Side-chain changes in a minibinder against an NTF2 family protein

The target was a nuclear transport factor 2 (NTF2) family protein from Acidobacteriota, possibly one domain of a longer chain. The site was a mostly helical surface with a short loop.

Target sequence: MSESDNTKVVESIFANFGRGDVPGVLAALAEDVEWLIPGPSIIPYAGLRRGHEEVAQFFMALGGAVEFEQFEPREFVAQGDTIIVLGFERGRVRATEKVFDNPWAMRFQLRRRRVVSFRSYEDTAAVAAAFSPQ

Starting binder, 81 residues: MNREEREEREALARRLEELKEEFRETKEELRRRGKPHIDTSLAEQAIEQAEEMIKNESVSNEEVFNMLKLVAYLIELLRKK

This is the structural model for those sequences.
């Protein structure tokens, strides 16, 4: 029961992200959410963020840096208050025009139907290479 | 864009001008409350992005609307500081 509810929350995050509705994504997050995107600093949106304002900054930085050609959540695995989503993205870095293919796993931890912790696991080498001018 | 889409875009542009006024008023309120150094740069960046999106015919009205929603949200966060 609660796993199904948590899965719907996470599905709503991806749906709102896909339409560019950042406030809709933020509404699913706890006010003190931890939000971690791994990667070196050449990836301008990488890093740990805390709270709605910093997560909004992440989405603005992502949108300014990357145009997605594909973004596909593929498999949802639920256990307790944790949802893992396996997926894939293909993005084009606006500054370099390079394309990356990035298989990913995203871990969402929820409490009271709000995400309290998010972390992406992905091919940061592929993404970082696309941000390199060489 | 067709006529209906252009009319919608014009309404979104008017909404953005309303939000820019709300932002100006919010900054003045922060100054009056002794908080003139609160960082407003994220809202400024969102407004600039909305202005660019409004002029770009390749950007859909839904995308513009959602960006204005974010602008409004960021202004509200500033009001609570």
């Amino acid at each position: 029961m609660s796993e199904s509810d948590n899965t719907k929350v996470v599905e709503s995050i991806f749906a709102n992200f896909g339409r560019g509705d950042v406030p809709g994504v933020l509404a699913a997050l706890a006010e003190d959410v931890e939000w971690l995107i791994p990667g070196p600093s050449i990836i301008p949106y990488a890093g740990l963020r805390r709270g709605h304002e910093e997560v909004a900054q992440f989405f603005m930085a992502l949108g300014g840096a990357v145009e997605f050609e594909q973004f596909e959540p593929r498999e949802f695995v639920a256990q307790g208050d944790t949802i893992i989503v396996l997926g894939f993205e293909r993005g084009r870095v606006r500054a370099t025009e390079k394309v990356f293919d990035n298989p990913w796993a995203m871990r969402f931890q929820l409490r009271r139907r709000r995400v309290v912790s998010f972390r992406s696991y992905e091919d940061t080498a592929a993404v970082a290479a696309a941000f390199s001018p060489q | 864009m067709n006529r209906e889409e252009r009319e919608e875009r014009e309404a979104l542009a008017r909404r953005l001008e309303e939000l820019k006024e709300e932002f100006r008023e919010t900054k003045e309120e922060l100054r009056r409350r002794g908080k003139p150094h609160i960082d407003t740069s994220l809202a400024e960046q969102a407004i600039e992005q909305a202005e660019e999106m409004i002029k770009n015919e390749s950007v859909s009205n839904e995308e513009v609307f959602n960006m204005l929603k974010l602008v409004a949200y960021l202004i509200e966060l500033l009001r609570k500081k």

One side of the site comprised target residues G18 to P23, including the G20–D21 loop, along with L26. The other included target H52, E53, A56, Q57 and M60. The binder faced them with its second and third helices. All structures here were computer models, and the binding outcomes were predictions drawn from them, not measurements. Each design was made from the current lead, initially the starting binder, and compared with it.

Design 1. A46S with L70F probably improved binding. On binder helix 3, L70 had touched target V22 and M60, and F70 kept both while also reaching P23 and A56. A broad aromatic ring plausibly covered this nonpolar patch more fully than leucine. On helix 2, S46 lay against target M60 just as alanine had. Binder Y73 lost its hydrogen bond to target H52. The new contacts pointed toward F70, but the two substitutions were not tested separately. Both were carried forward in the new lead.

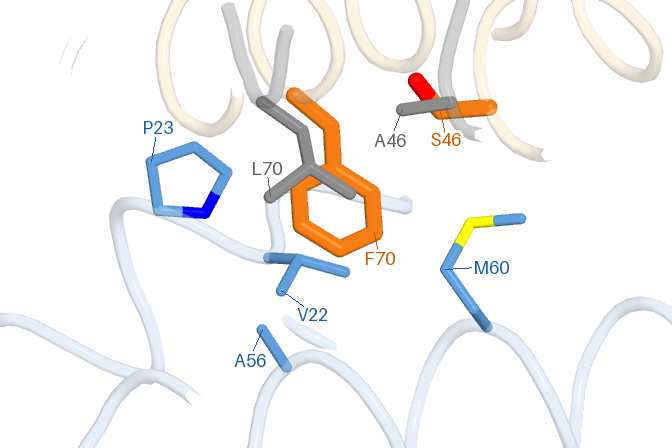
L70F and A46S beside target V22, P23, A56 and M60, with old side chains in gray, new ones in orange and target residues in blue. In every panel, a dashed line is a polar contact in that particular model; only those that persist from model to model count as bonds in the text.

Design 2. For L42A, the predicted verdict was a weaker binder. From helix 2, leucine had rested against target A56, Q57 and M60, whereas alanine only grazed the last two. Cutting the side chain back to a methyl group likely left that stretch of target helix poorly covered. The lead kept L42.

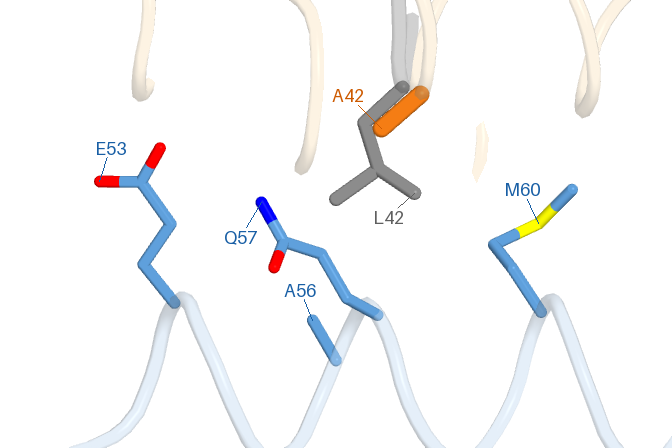
L42A with target E53, A56, Q57 and M60.

Design 3. P36E with M67Q was very harmful to predicted binding. Binder position 36, in a loop, made no lasting contact with the target as either residue. On helix 3, M67 had leaned on target M60, and the similarly sized but polar glutamine did not. Losing that hydrophobic contact was a reasonable explanation, although removing a proline could also have loosened the loop. Neither substitution was kept.

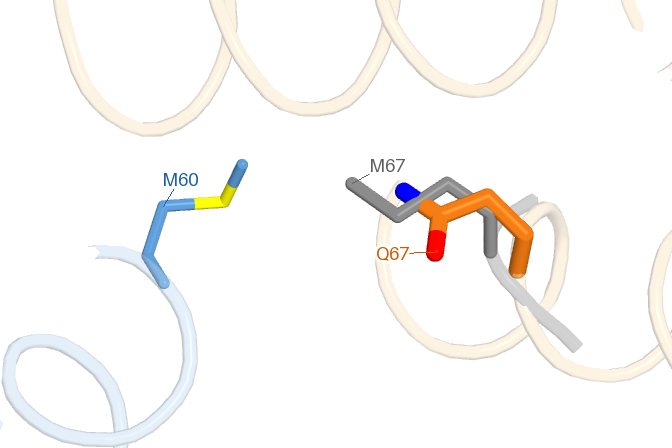
M67Q with target M60.

Design 4. The binder carrying A43Y underperformed the current lead in the predictions. Alanine at this helix 2 position had no regular contact with the target, while tyrosine formed a hydrogen bond to target E53. The contacts therefore did not explain the loss. An added hydrogen bond need not be a net gain, since both partners must give up water to form it. A43 stayed.

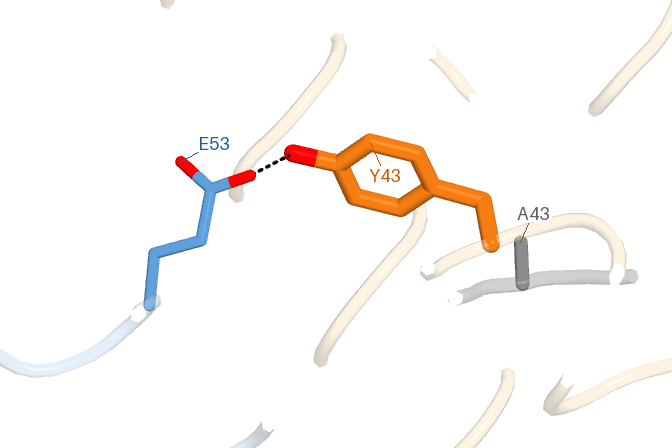
A43Y with target E53.

Design 5. E63M was classed as affinity-enhancing in the modelling. The glutamate on binder helix 3 had not engaged the target in any steady way, but methionine settled against target R19 and G20. Glycine leaves its backbone exposed and arginine has a nonpolar stem, so a flexible, uncharged side chain plausibly found useful surface there. M63 joined S46 and F70 in the current lead.

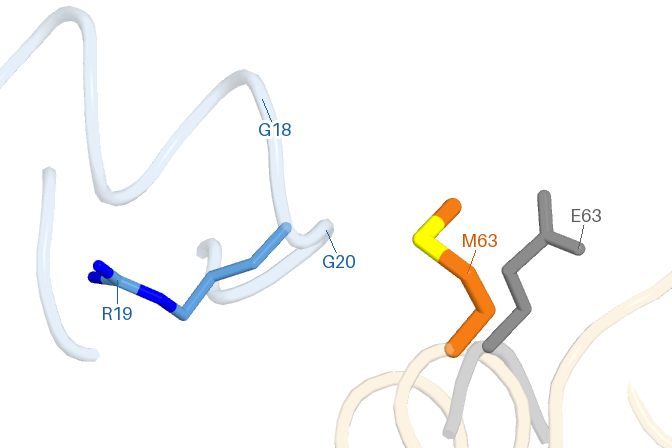
E63M with target G18, R19 and G20.

Design 6. As I read the prediction, N66Y with L74G was a large loss for binding. Both positions lay on helix 3. N66 had hydrogen-bonded to the backbone of target R19 and touched G20 and D21; tyrosine touched all three but lost the bond. L74 had brushed target A56 and M60, which glycine no longer did. Contact with M60 also shifted from binder S46 to Q45. The missing bond, glycine's tendency to destabilize helices, or both could have been responsible. The lead was unchanged.

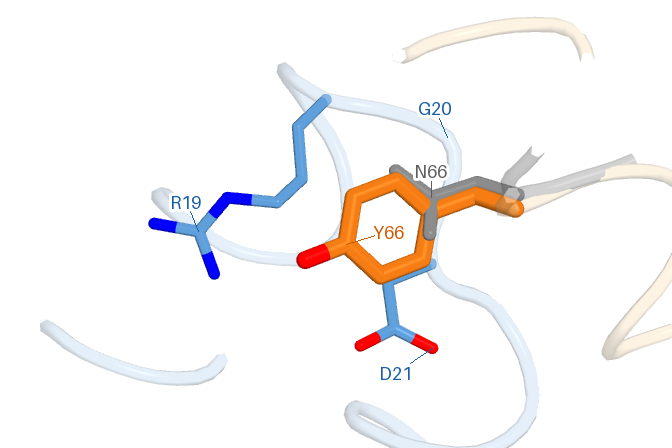
N66Y with target R19, G20 and D21.

Design 7. F70Y with Y73E probably impaired binding severely. In the lead, these helix 3 rings had together covered target V22, P23, L26, A56 and M60. The variant could not be placed reliably on the target, so its contacts were unknown. Adding a hydroxyl and a negative charge at a largely nonpolar surface seemed a poor match, but this design could not apportion the blame. Both substitutions were dropped.

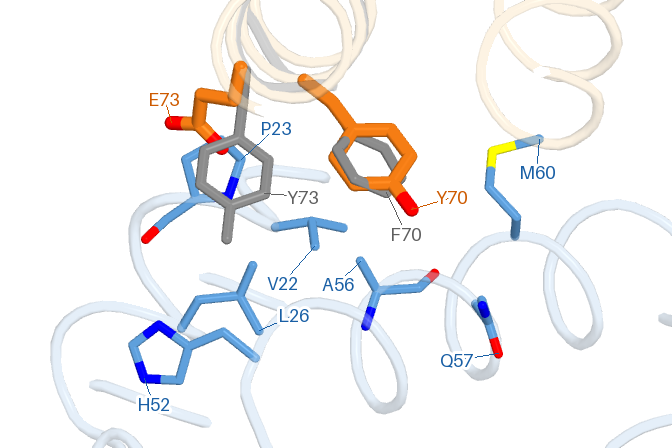
F70Y and Y73E, overlaid on the earlier design's pose, with target V22, P23, L26, H52, A56, Q57 and M60.

Design 8. The computed verdict on F70M was an impaired binder. Methionine retained target V22, A56 and M60 but missed P23, and binder L42 lost touch with A56. These were the same hydrophobic surroundings, so being nonpolar was evidently not enough. Leucine had also missed P23, suggesting that the ring's breadth mattered. F70 remained.

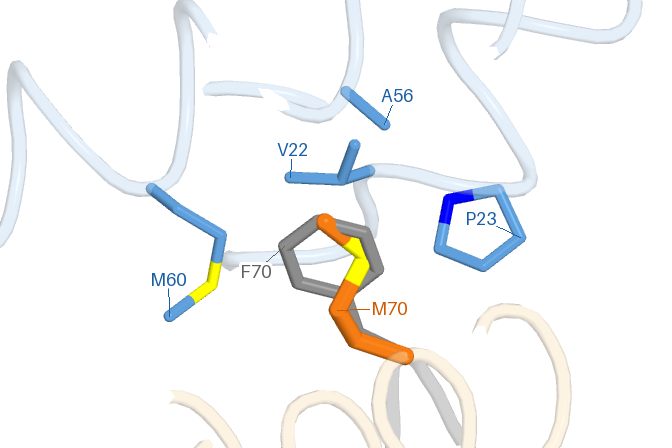
F70M with target V22, P23, A56 and M60.

Design 9. For modelled binding, E62D with K69S was strongly detrimental. On helix 3, E62 had only skimmed target R19, whereas K69 had lain against D21 and P23 and formed a salt bridge with D21. No trustworthy bound arrangement emerged for the variant. Serine lacks lysine's charge and reach, making it my main suspect, though aspartate is also a poorer helix former than glutamate. The lead kept both original residues.

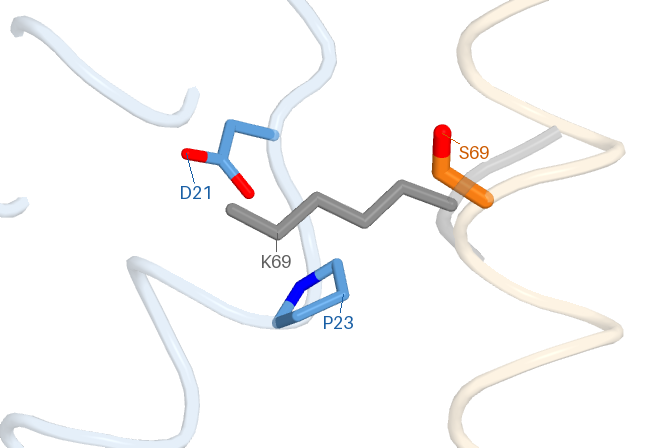
K69S with target D21 and P23.

Design 10. With L74V, the binder was predicted to fall short of the current lead. Valine lost leucine's light contact with target A56 and M60. On the neighboring binder helix, L42 also came away from A56, and S46 from M60. This suggested that L74 helped position other interface residues, a job for which the shorter, beta-branched valine may have been less suited. L74 was retained.

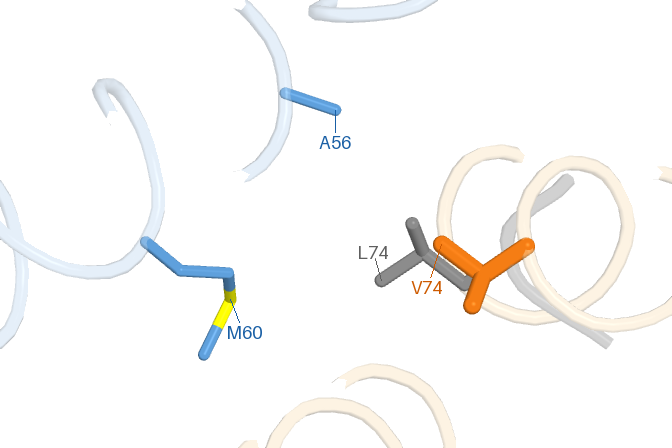
L74V with target A56 and M60.

Design 11. L74Y with K81N came out as strongly affinity-reducing in the prediction. L74 had sat at the edge of target A56 and M60, and K81, at the binder's C-terminus, had formed a salt bridge with target E53. The variant's placement was too uncertain to interpret. Tyrosine may have crowded the space leucine occupied, and asparagine could not supply the positive charge, but their effects were not separable. Neither went forward.

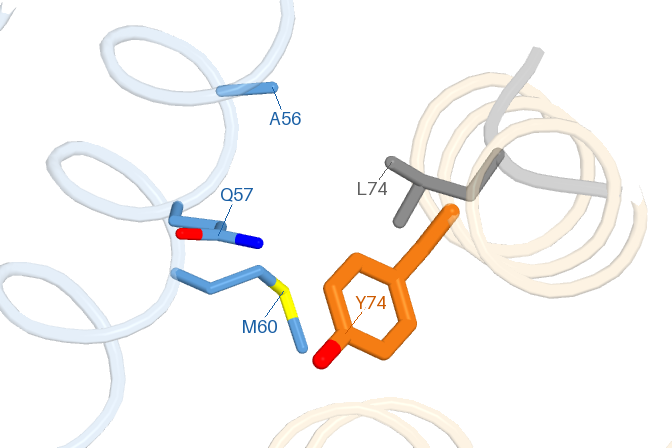
L74Y with target A56, Q57 and M60.

Design 12. To my eye, Y73N was a major loss for predicted binding. The helix 3 tyrosine had covered target P23 and L26, and with asparagine the modelling found no convincing complex. Aromatic rings often stack well against proline, and a short polar amide probably could not replace that surface. The lead kept Y73.

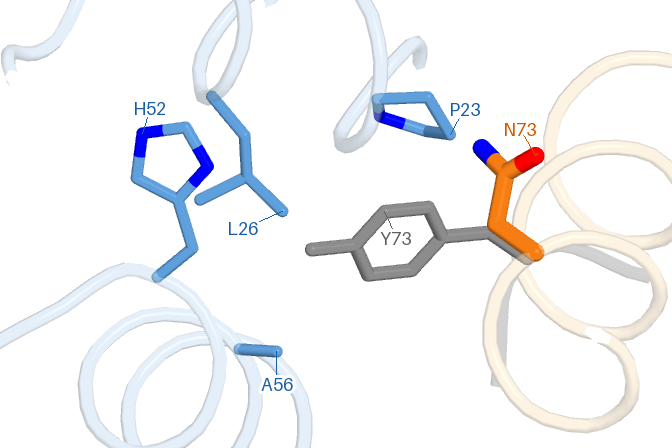
Y73N, overlaid on the earlier design's pose, with target P23, L26, H52 and A56.

Design 13. E62D with Y73H probably weakened binding a great deal. D62 lost glutamate's marginal contact with target R19. H73 still met target P23 but no longer reached L26, and binder L77 lost contact with target E53. The smaller, more polar ring fitted the idea that position 73 needed a large surface, although a contribution from E62D could not be excluded. Both were discarded.

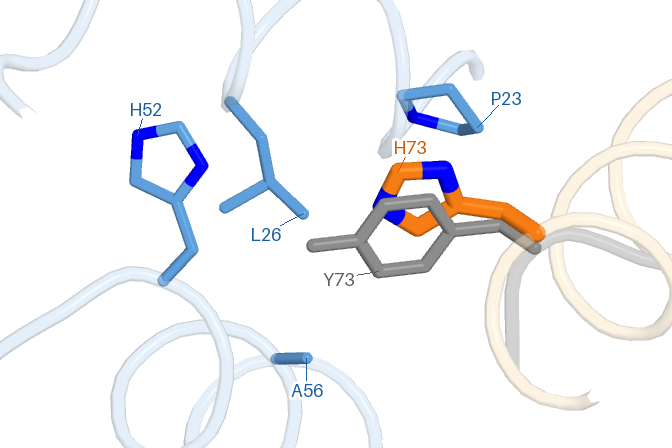
Y73H with target P23, L26, H52 and A56.

Design 14. L42N earned a predicted verdict of poorer binding. Like alanine earlier, asparagine lost target A56 and made only glancing contact with Q57 and M60. Since asparagine is much closer to leucine in size, the two results together suggested that this helix 2 position needed both bulk and nonpolar character. L42 stayed.

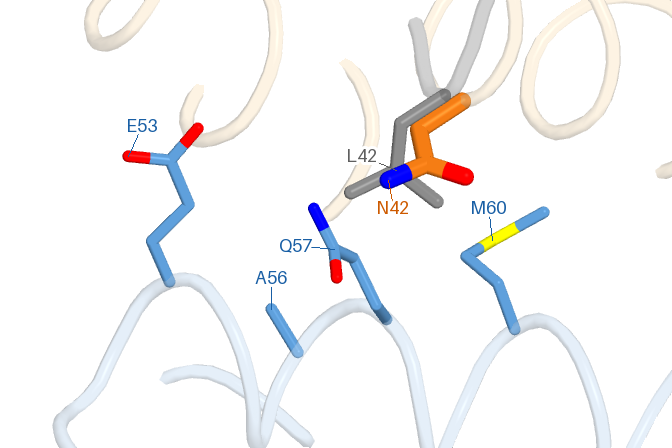
L42N with target E53, A56, Q57 and M60.

Design 15. For computed binding, F70Y on its own was very damaging. Tyrosine still touched target V22 and M60 and made hydrogen bonds to the backbone of A56 and M60, but it lost phenylalanine's nonpolar contacts with P23 and A56. Accommodating the hydroxyl may have pulled the ring out of its best position, at a cost those bonds did not repay. The lead kept F70.

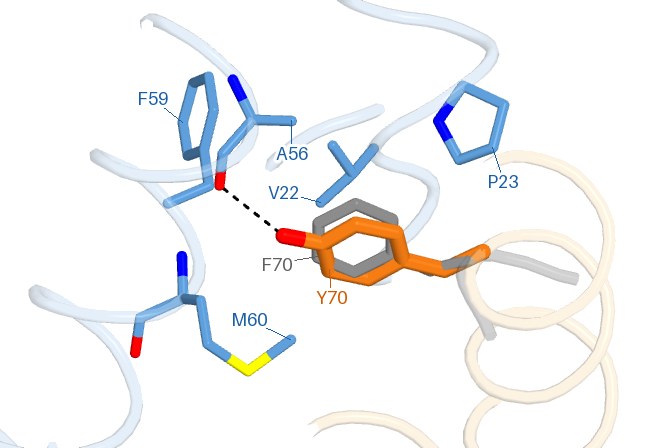
F70Y with target V22, P23, A56, F59 and M60.

Design 16. The binder carrying K69Q was predicted to trail the current lead by a wide margin. No dependable complex was obtained once the lysine beside target D21 and P23 was replaced. Glutamine retains much of lysine's length but none of its charge, so the salt bridge to D21 was likely important, consistent with the earlier variant containing K69S. K69 was retained.

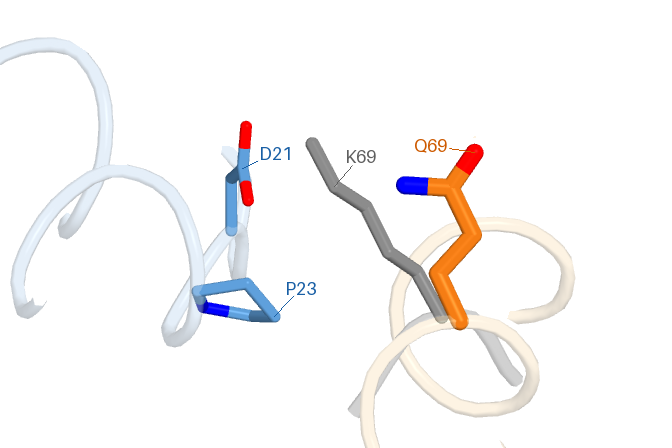
K69Q with target D21 and P23.

The best overall was design 5, carrying A46S, E63M and L70F. It was predicted to bind far better than the starting binder, and its interface was modelled with confidence.

Final binder: MNREEREEREALARRLEELKEEFRETKEELRRRGKPHIDTSLAEQSIEQAEEMIKNESVSNEMVFNMLKFVAYLIELLRKK

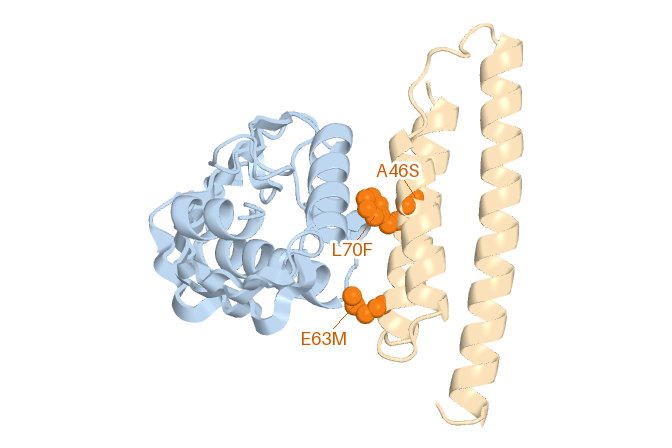
The whole final complex, with the target in pale blue, the binder in pale orange and the side chains that differ from the start as orange spheres.

For this target, the predictions favored a nonpolar center with polar anchors at its edges. Binder position 70 did best with phenylalanine spanning target V22, P23, A56 and M60. Position 73 favored tyrosine's large ring over P23 and L26, position 42 leucine against A56, Q57 and M60, and position 63 methionine beside R19 and G20. Position 69 favored a positively charged lysine at target D21, and L74 appeared to support the interface despite little direct contact.

The evidence was less direct for binder N66 at the backbone of target R19, M67 and S46 at M60, and K81 at E53, since these changed only in paired substitutions. Binder L77, also against E53, was never varied. The predictions argued against shrinking the nonpolar side chains, making the center more polar or neutralizing position 69. They also disfavored tyrosine at binder positions 43 and 70, even though it added hydrogen bonds at both.